# Designing a nanobody against an OsmC family peroxiredoxin

The target is an OsmC family peroxiredoxin from an unclassified Variovorax.

Target sequence: MLSCALAACTTMTLCHHADSKGWAVTRIRTAVDHRKDKSRSPADVFTRSIAVDGALDDAQRAQLAEVAEQCPVHRTLARGTGFDGVTLEPDERIGASEATS

Starting nanobody, numbered sequentially rather than by an antibody scheme: QVQLQESGGGLVQAGGSLRLSCKASGIIEDIKYMTWYRQAPGKERELVALITSDGSTITVDSVKGRFTISRDNVQNTVYLEMNNLKPEDTAVYYCNARDKYTYRRYWGQGTQVTVSS

A model of the two together, with the target as the first chain:
Amino acid sequence: MLSCALAACTTMTLCHHADSKGWAVTRIRTAVDHRKDKSRSPADVFTRSIAVDGALDDAQRAQLAEVAEQCPVHRTLARGTGFDGVTLEPDERIGASEATS
Amino acid sequence: QVQLQESGGGLVQAGGSLRLSCKASGIIEDIKYMTWYRQAPGKERELVALITSDGSTITVDSVKGRFTISRDNVQNTVYLEMNNLKPEDTAVYYCNARDKYTYRRYWGQGTQVTVSS
Repeated sequence: MLSCALAACTTMTLCHHADSKGWAVTRIRTAVDHRKDKSRSPADVFTRSIAVDGALDDAQRAQLAEVAEQCPVHRTLARGTGFDGVTLEPDERIGASEATS
Repeated sequence: QVQLQESGGGLVQAGGSLRLSCKASGIIEDIKYMTWYRQAPGKERELVALITSDGSTITVDSVKGRFTISRDNVQNTVYLEMNNLKPEDTAVYYCNARDKYTYRRYWGQGTQVTVSS
């Protein structure tokens, strides 16, 4: 699931960038691989394969690779995250009886 | 396997010019392309310019017409010529190289550029 979010975020970010530049891009697809690499800290490694269909030169393609690492999901994963607690919502049947207090 | 060394940063008045250098050493034949990034205090790191091994370049809109990226293949050095500098150009500038095969990044240590008004 995390890889799907990274793929979708990457594709959307690249599409927006290409559109904002008026580049002739017809299709962008992102595939994400996730592996554990014991030689690294952190050990979880994501690799992205990006297919860009369109009349782009090498520098434009290089810029898309740079922009891919600036998508919000990439940035969040790279910084790490904090977590607050978990809240379970009451059962609607139970919550209704307790609301009379 | 690639080491990058930036130089050329410093303090300059608005309207002035600087040239940053990034010397590459190690297995440099494996470099696909090189970039300059910058990071101002309290801001995200942003792409400034890139140059491919065949000499194609891009500069971002905010510096277009003022900054020029170039390379010297004899010295294995990439340059960022910065003209008409503005206070908003104040940042740490980082050089980066991408591996041709794995797309792995190599970063330099950064060089400070400060533009006073």

All structures and binding changes here come from a prediction model's view of each interface, and none is measured.

## CDR2 and the target surface from Asp57 to Gln63

The first mutant changes the binder's Thr52 to Val, Ile58 to Gly and Asn96 to Ala. It is thought to leave the nanobody better able to bind. Val52 keeps threonine's packing against the target's Asp58 and Ala59. Gly58 gives up isoleucine's packing on target Trp23, Ala59, Gln60 and Gln63, only grazing Ala59 and Gln63, while position 96 makes no lasting contact either way. The binder's Thr59 gains a backbone hydrogen bond to target Lys21, so losing bulk may let the backbone settle closer. All three substitutions carry forward.

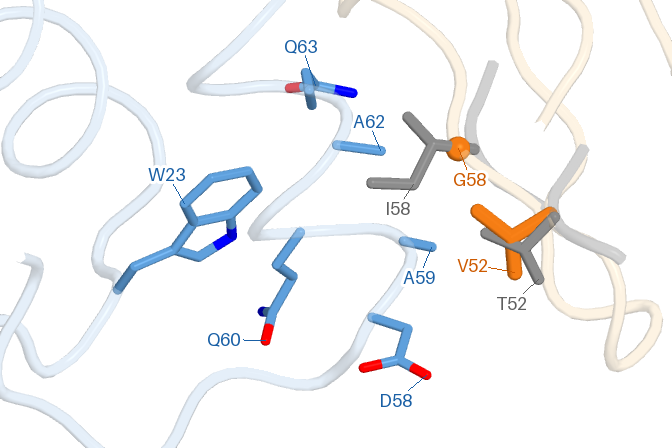
Thr52 to Val and Ile58 to Gly, with old side chains in gray, new ones in orange, and target residues including Trp23, Asp58, Ala59 and Gln63 in blue. These views use one predicted model apiece and draw its polar contacts as dashes; only those that persist from model to model count as bonds in the text.

Next come Leu50 to Ser, Asp54 to Asn and Arg104 to Lys. From what the model says, they likely diminish binding greatly, and no reliable bound structure emerges. The binder's Leu50 had rested on the target's Ala59, Ala62 and Gln63. Small, polar serine is probably a poor cover for those alanines, though the other changes could contribute.

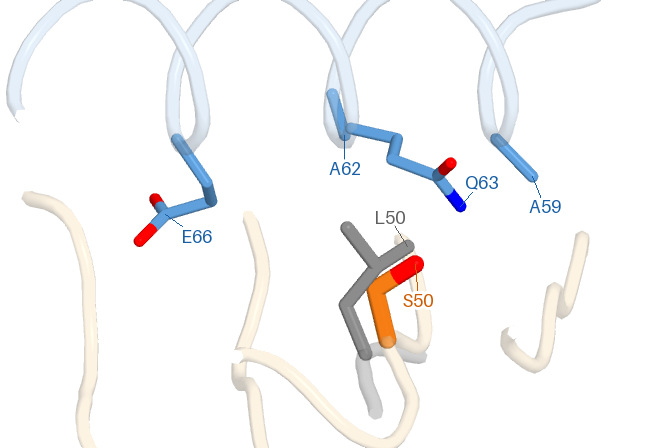
Leu50 to Ser beside target Ala59, Ala62 and Gln63.

The mutant with Ser56 to Arg, Tyr103 to Asn and Arg104 to Glu is a stronger predicted binder than the best design so far. Where Ser56 only brushed the target's Ala59, the long, positive arginine lies against target Asp57 and forms a salt bridge with it. Glu104 removes a positive charge that sat near target Arg40, although neither it nor Asn103 holds a steady contact. Both charge changes could help, and the whole set is kept.

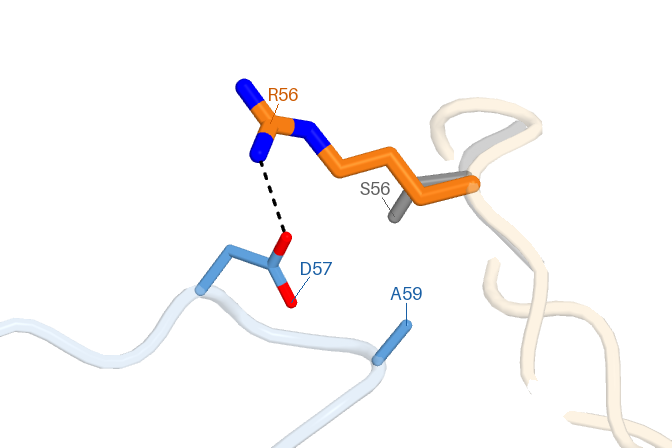
Ser56 to Arg beside target Asp57 and Ala59.

## Tyr33, Leu50 and the helix around Glu66

Once Tyr33 to Leu, Thr57 to His and Gly58 to Asp are in the sequence, affinity is expected to be much lower. The model cannot place this nanobody with confidence. Its Tyr33 had packed against the target's Ala62 and Glu66 and hydrogen bonded to the glutamate, a bond leucine's side chain cannot make. The other two substitutions add bulk where the binder had only skimmed the target.

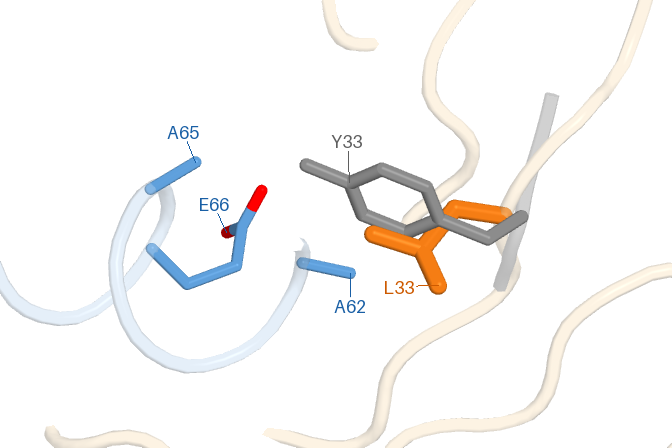
Tyr33 to Leu, overlaid on the earlier design's pose, with target Ala62, Ala65 and Glu66.

Combining Tyr33 to Arg, Asp99 to Ala and Glu104 to Arg compromises predicted affinity. Arg33 still packs on the target's Ala62 and Glu66, trading the hydrogen bond for a salt bridge, and the binder's Glu44 gains another with target Arg75. Positions 99 and 104 have no stable contacts before or after. The contacts don't explain the decline.

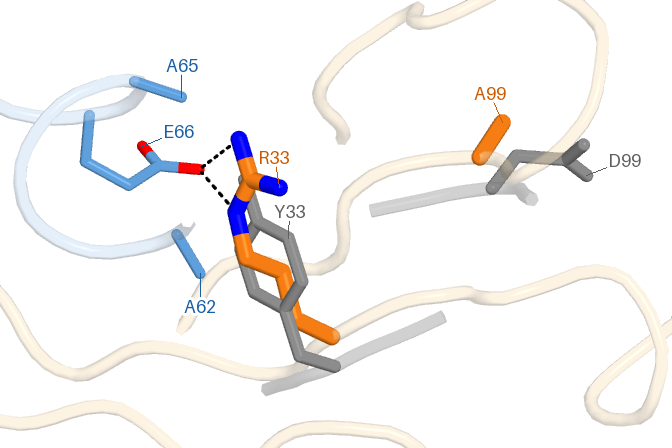
Tyr33 to Arg and Asp99 to Ala, with target Ala62, Ala65 and Glu66.

Set against the best design so far, the mutant with Thr35 to Val, Leu50 to Pro and Val52 to Ile is a far weaker binder in the model. Val35 still touches the target's Glu66, but Pro50 and Ile52 both lose target Ala59. The binder's Asp61 also stops packing on target Lys21. Proline may distort the strand, and a new backbone hydrogen bond from binder Gly58 to target Gln63 does not appear to compensate.

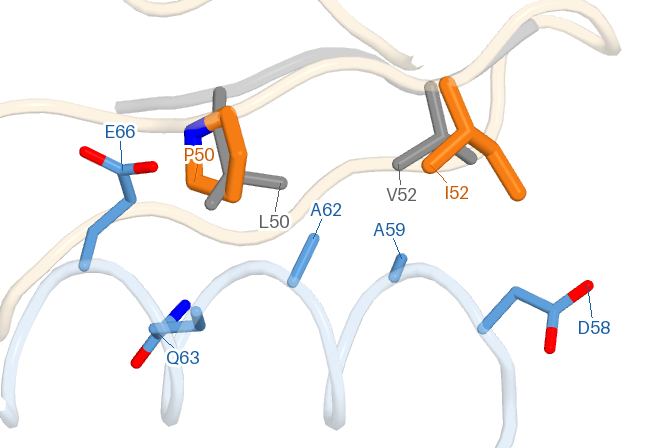
Leu50 to Pro and Val52 to Ile, with target Asp58, Ala59, Ala62 and Gln63.

Changing Tyr33 to Arg, Leu50 to Ile and Arg98 to Phe is thought to leave the nanobody much less able to bind, with no dependable pose. Its Arg98 had formed salt bridges with the target's Glu66 and Glu69, which uncharged phenylalanine cannot do. Isoleucine is as hydrophobic as leucine but branches closer to the backbone, so it may fit differently. With three contact residues altered, none can be singled out.

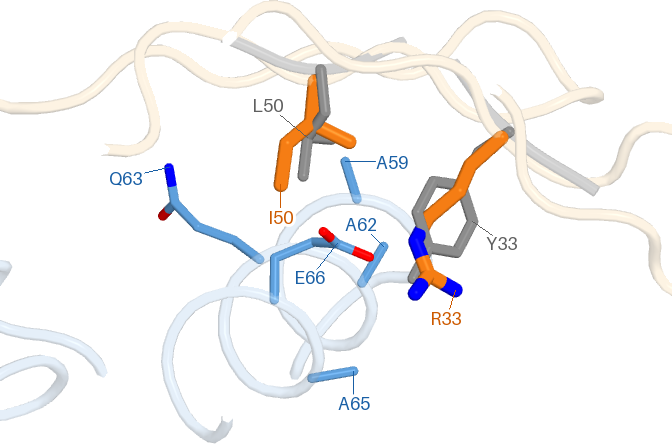
Tyr33 to Arg and Leu50 to Ile, overlaid on the earlier design's pose, with target Ala59, Ala62, Gln63 and Glu66.

## CDR2 and CDR3 facing the acidic residues

According to the model, Asp54 to Gly, Asp99 to Ala and Arg105 to His together likely enhance binding. Gly54 removes a negative charge near the target's Asp58, and the binder's Arg56 now forms salt bridges with both target Asp57 and Asp58. His105 exchanges arginine's salt bridges to target Glu66 and Glu69 for a hydrogen bond to Glu66, and position 99 stays out of contact. Relief of repulsion is a plausible but untested explanation. This becomes the best design so far.

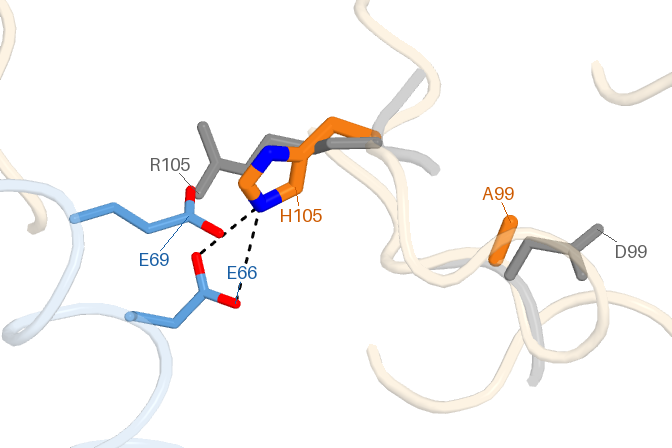
Arg105 to His and Asp99 to Ala, with target Glu66 and Glu69.

The mutant with Val52 to Thr, Gly58 to Ile and His105 to Arg, all starting residues, is a weaker predicted binder than that design. Thr52 hydrogen bonds to the target's Asp58, Ile58 regains its broad packing, and Arg105 recovers both salt bridges. However, two backbone hydrogen bonds disappear, from binder Leu47 to target Gln70 and from binder Thr59 to target Lys21, as does Leu47's packing on target Glu66. Close seating of the backbone may matter more than the restored side chains.

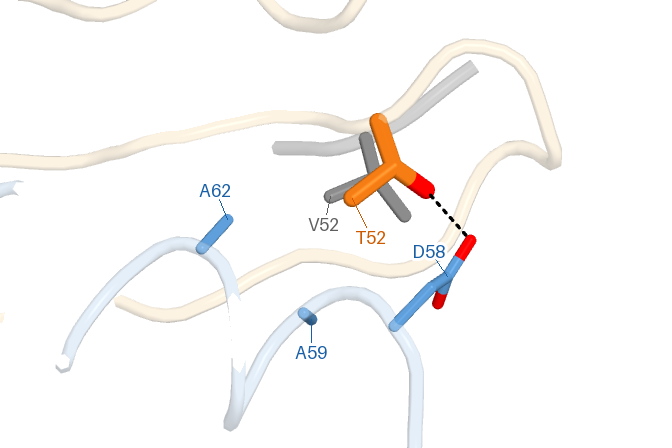
Val52 to Thr beside target Asp58, Ala59 and Ala62.

With Gly58 to Arg, Thr59 to Ala and Arg98 to Phe in place, computed affinity is much lower and the binding position is uncertain. Phe98 again cannot pair with the target's Glu66 and Glu69, and Arg58 puts a long side chain where glycine had grazed target Gln63. The binder's Thr59 bonded to target Lys21 through its backbone, which alanine could in principle still do.

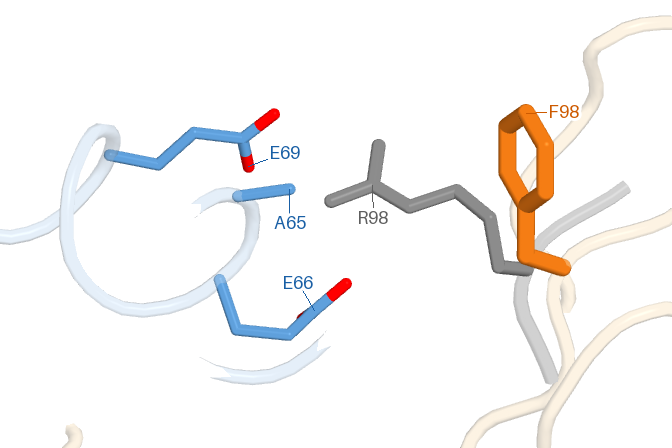
Arg98 to Phe, overlaid on the earlier design's pose, with target Ala65, Glu66 and Glu69.

## The side chains over Ala59, Ala62 and Gln63

Substituting Tyr33 to Ile, Leu50 to Tyr and Thr59 to His severely compromises predicted affinity, and the model finds no convincing complex. Isoleucine lacks the hydroxyl that bonded to the target's Glu66, while a tyrosine ring may be too large for leucine's place over target Ala59, Ala62 and Gln63.

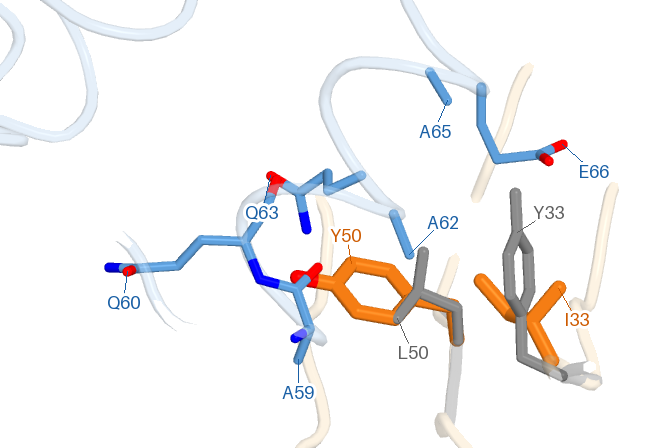
Leu50 to Tyr and Tyr33 to Ile, overlaid on the earlier design's pose, with target Ala59, Ala62, Gln63 and Glu66.

The mutant carrying Tyr33 to His, Thr57 to Tyr and Gly58 to Ala is modelled as weaker than the best design so far. His33 preserves tyrosine's packing on the target's Ala62 and Glu66 and its hydrogen bond. Tyr57, like threonine, hardly reaches target Ala59, and Ala58 now rests on target Gln63. No contact is lost, so the cause is unclear.

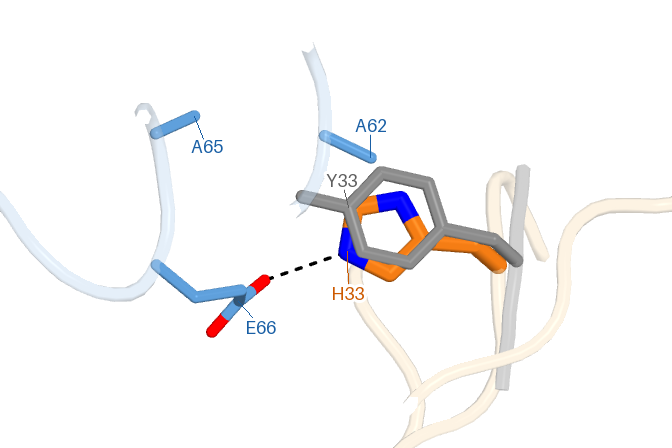
Tyr33 to His beside target Ala62, Ala65 and Glu66.

Tyr33 to Trp, Gly58 to Thr and Arg98 to His are thought to leave the binder far less able to hold the target. Trp33 keeps tyrosine's contacts and adds target Ala65, and Thr58 packs on target Ala59. But the shorter, mostly neutral His98 only brushes target Glu66, forfeiting both salt bridges. The binder's Leu47 also loses its backbone bond to target Gln70. These losses probably outweigh the extra packing and a new salt bridge from binder Glu44 to target Arg75.

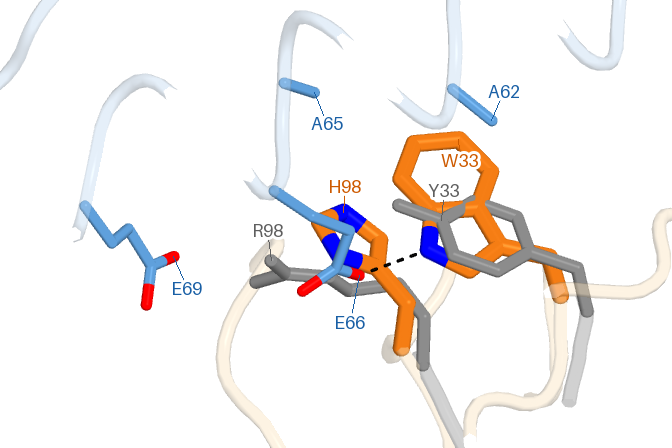
Tyr33 to Trp and Arg98 to His, with target Ala62, Ala65, Glu66 and Glu69.

## CDR2 and Tyr33 along the target helix

The model suggests that Tyr33 to Asn, Leu50 to Pro and Arg56 to Asp sharply diminish binding, and it settles on no trustworthy pose. The binder's Arg56 had paired with the target's Asp57 and Asp58, which aspartate would be expected to repel. The smaller residues at 33 and 50 also offer less surface to cover target Ala62.

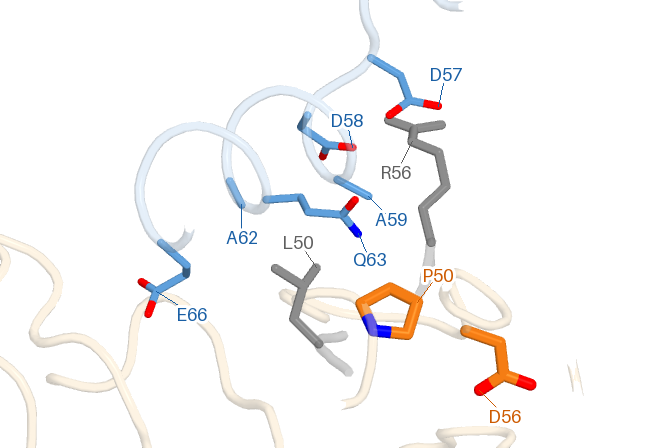
Leu50 to Pro and Arg56 to Asp, overlaid on the earlier design's pose, with target Asp57, Asp58, Ala59 and Ala62.

A mutant with Val52 to Thr, Gly58 to Ser and His105 to Arg is a much weaker predicted binder than the best design so far. Thr52 packs as valine did, and Arg105 regains its salt bridges. Ser58 touches the target's Ala59 and hydrogen bonds to target Gln63, but the binder's Leu50 loses Gln63 and its Asp61 stops packing on target Lys21. Only position 58 separates this from the earlier mutant that restored three starting residues, so serine appears to suit this setting less than isoleucine.

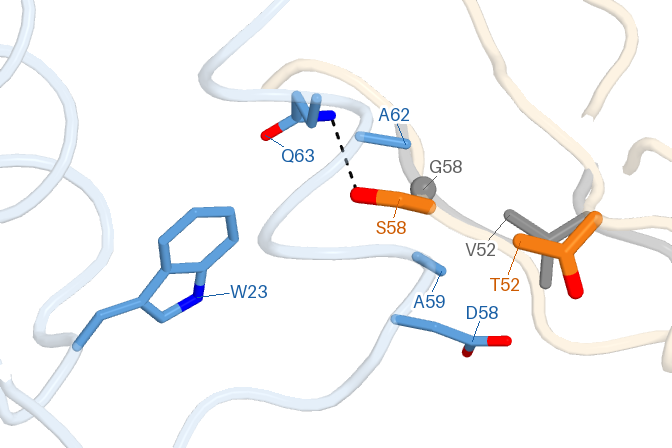
Val52 to Thr and Gly58 to Ser, with target Trp23, Asp58, Ala59 and Gln63.

Once Tyr33 to Arg, Val52 to Arg and Gly58 to Asp are introduced, affinity is expected to be far lower, and no credible bound arrangement is found. Arginine might seem a match for the target's Asp58, but it is much longer than the valine that packed there and on target Ala59. Crowding at binder positions 52 and 58 is one possible cause.

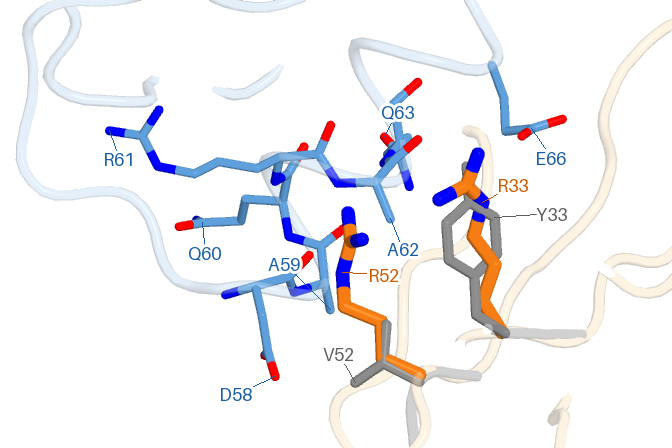
Tyr33 to Arg and Val52 to Arg, overlaid on the earlier design's pose, with target Asp58, Ala59, Ala62 and Glu66.

## The interface as a whole

The best design overall carries Thr52 to Val, Asp54 to Gly, Ser56 to Arg, Ile58 to Gly, Asn96 to Ala, Asp99 to Ala, Tyr103 to Asn, Arg104 to Glu and Arg105 to His. It is predicted to bind far better than the starting nanobody, with moderate confidence in the modelled interface.

Its sequence: QVQLQESGGGLVQAGGSLRLSCKASGIIEDIKYMTWYRQAPGKERELVALIVSGGRTGTVDSVKGRFTISRDNVQNTVYLEMNNLKPEDTAVYYCAARAKYTNEHYWGQGTQVTVSS

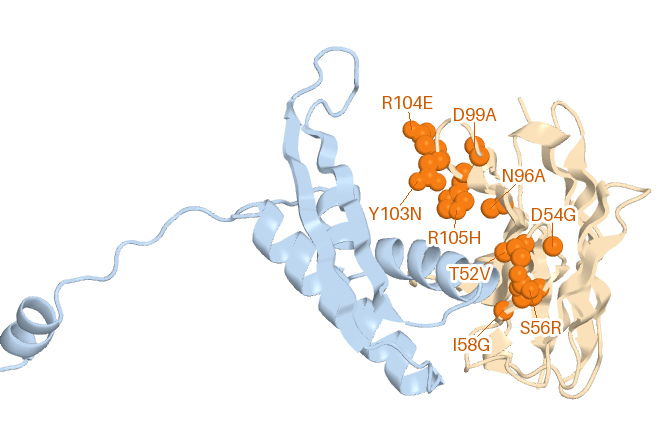
The final complex, with the target in pale blue, the binder in pale orange and side chains that differ from the start as orange spheres.

Because substitutions came in groups, the preferences at single positions are inferences. The predictions favor a binder that surrounds the target's Glu66 with hydrogen bond donors, here Tyr33, Tyr37 and His105, and uses Arg98 to pair with both that residue and target Glu69. Over the target's Ala59 and Ala62, they favor modest hydrophobic side chains, with leucine at binder position 50 and valine at 52.

Around the edges, they favor complementary charges: binder Arg56 against target Asp57 and Asp58, binder Asp61 against target Lys21, and binder Glu44 against target Arg79. Glycine at binder position 58 may leave room for the backbone hydrogen bonds to target Lys21 and Gln70.

They disfavor acidic residues at binder positions 54 and 56, added side chains at 58, and replacing Tyr33, Leu50 or Arg98. Extra salt bridges or packing are not enough to raise predicted affinity, particularly when they cost those backbone bonds.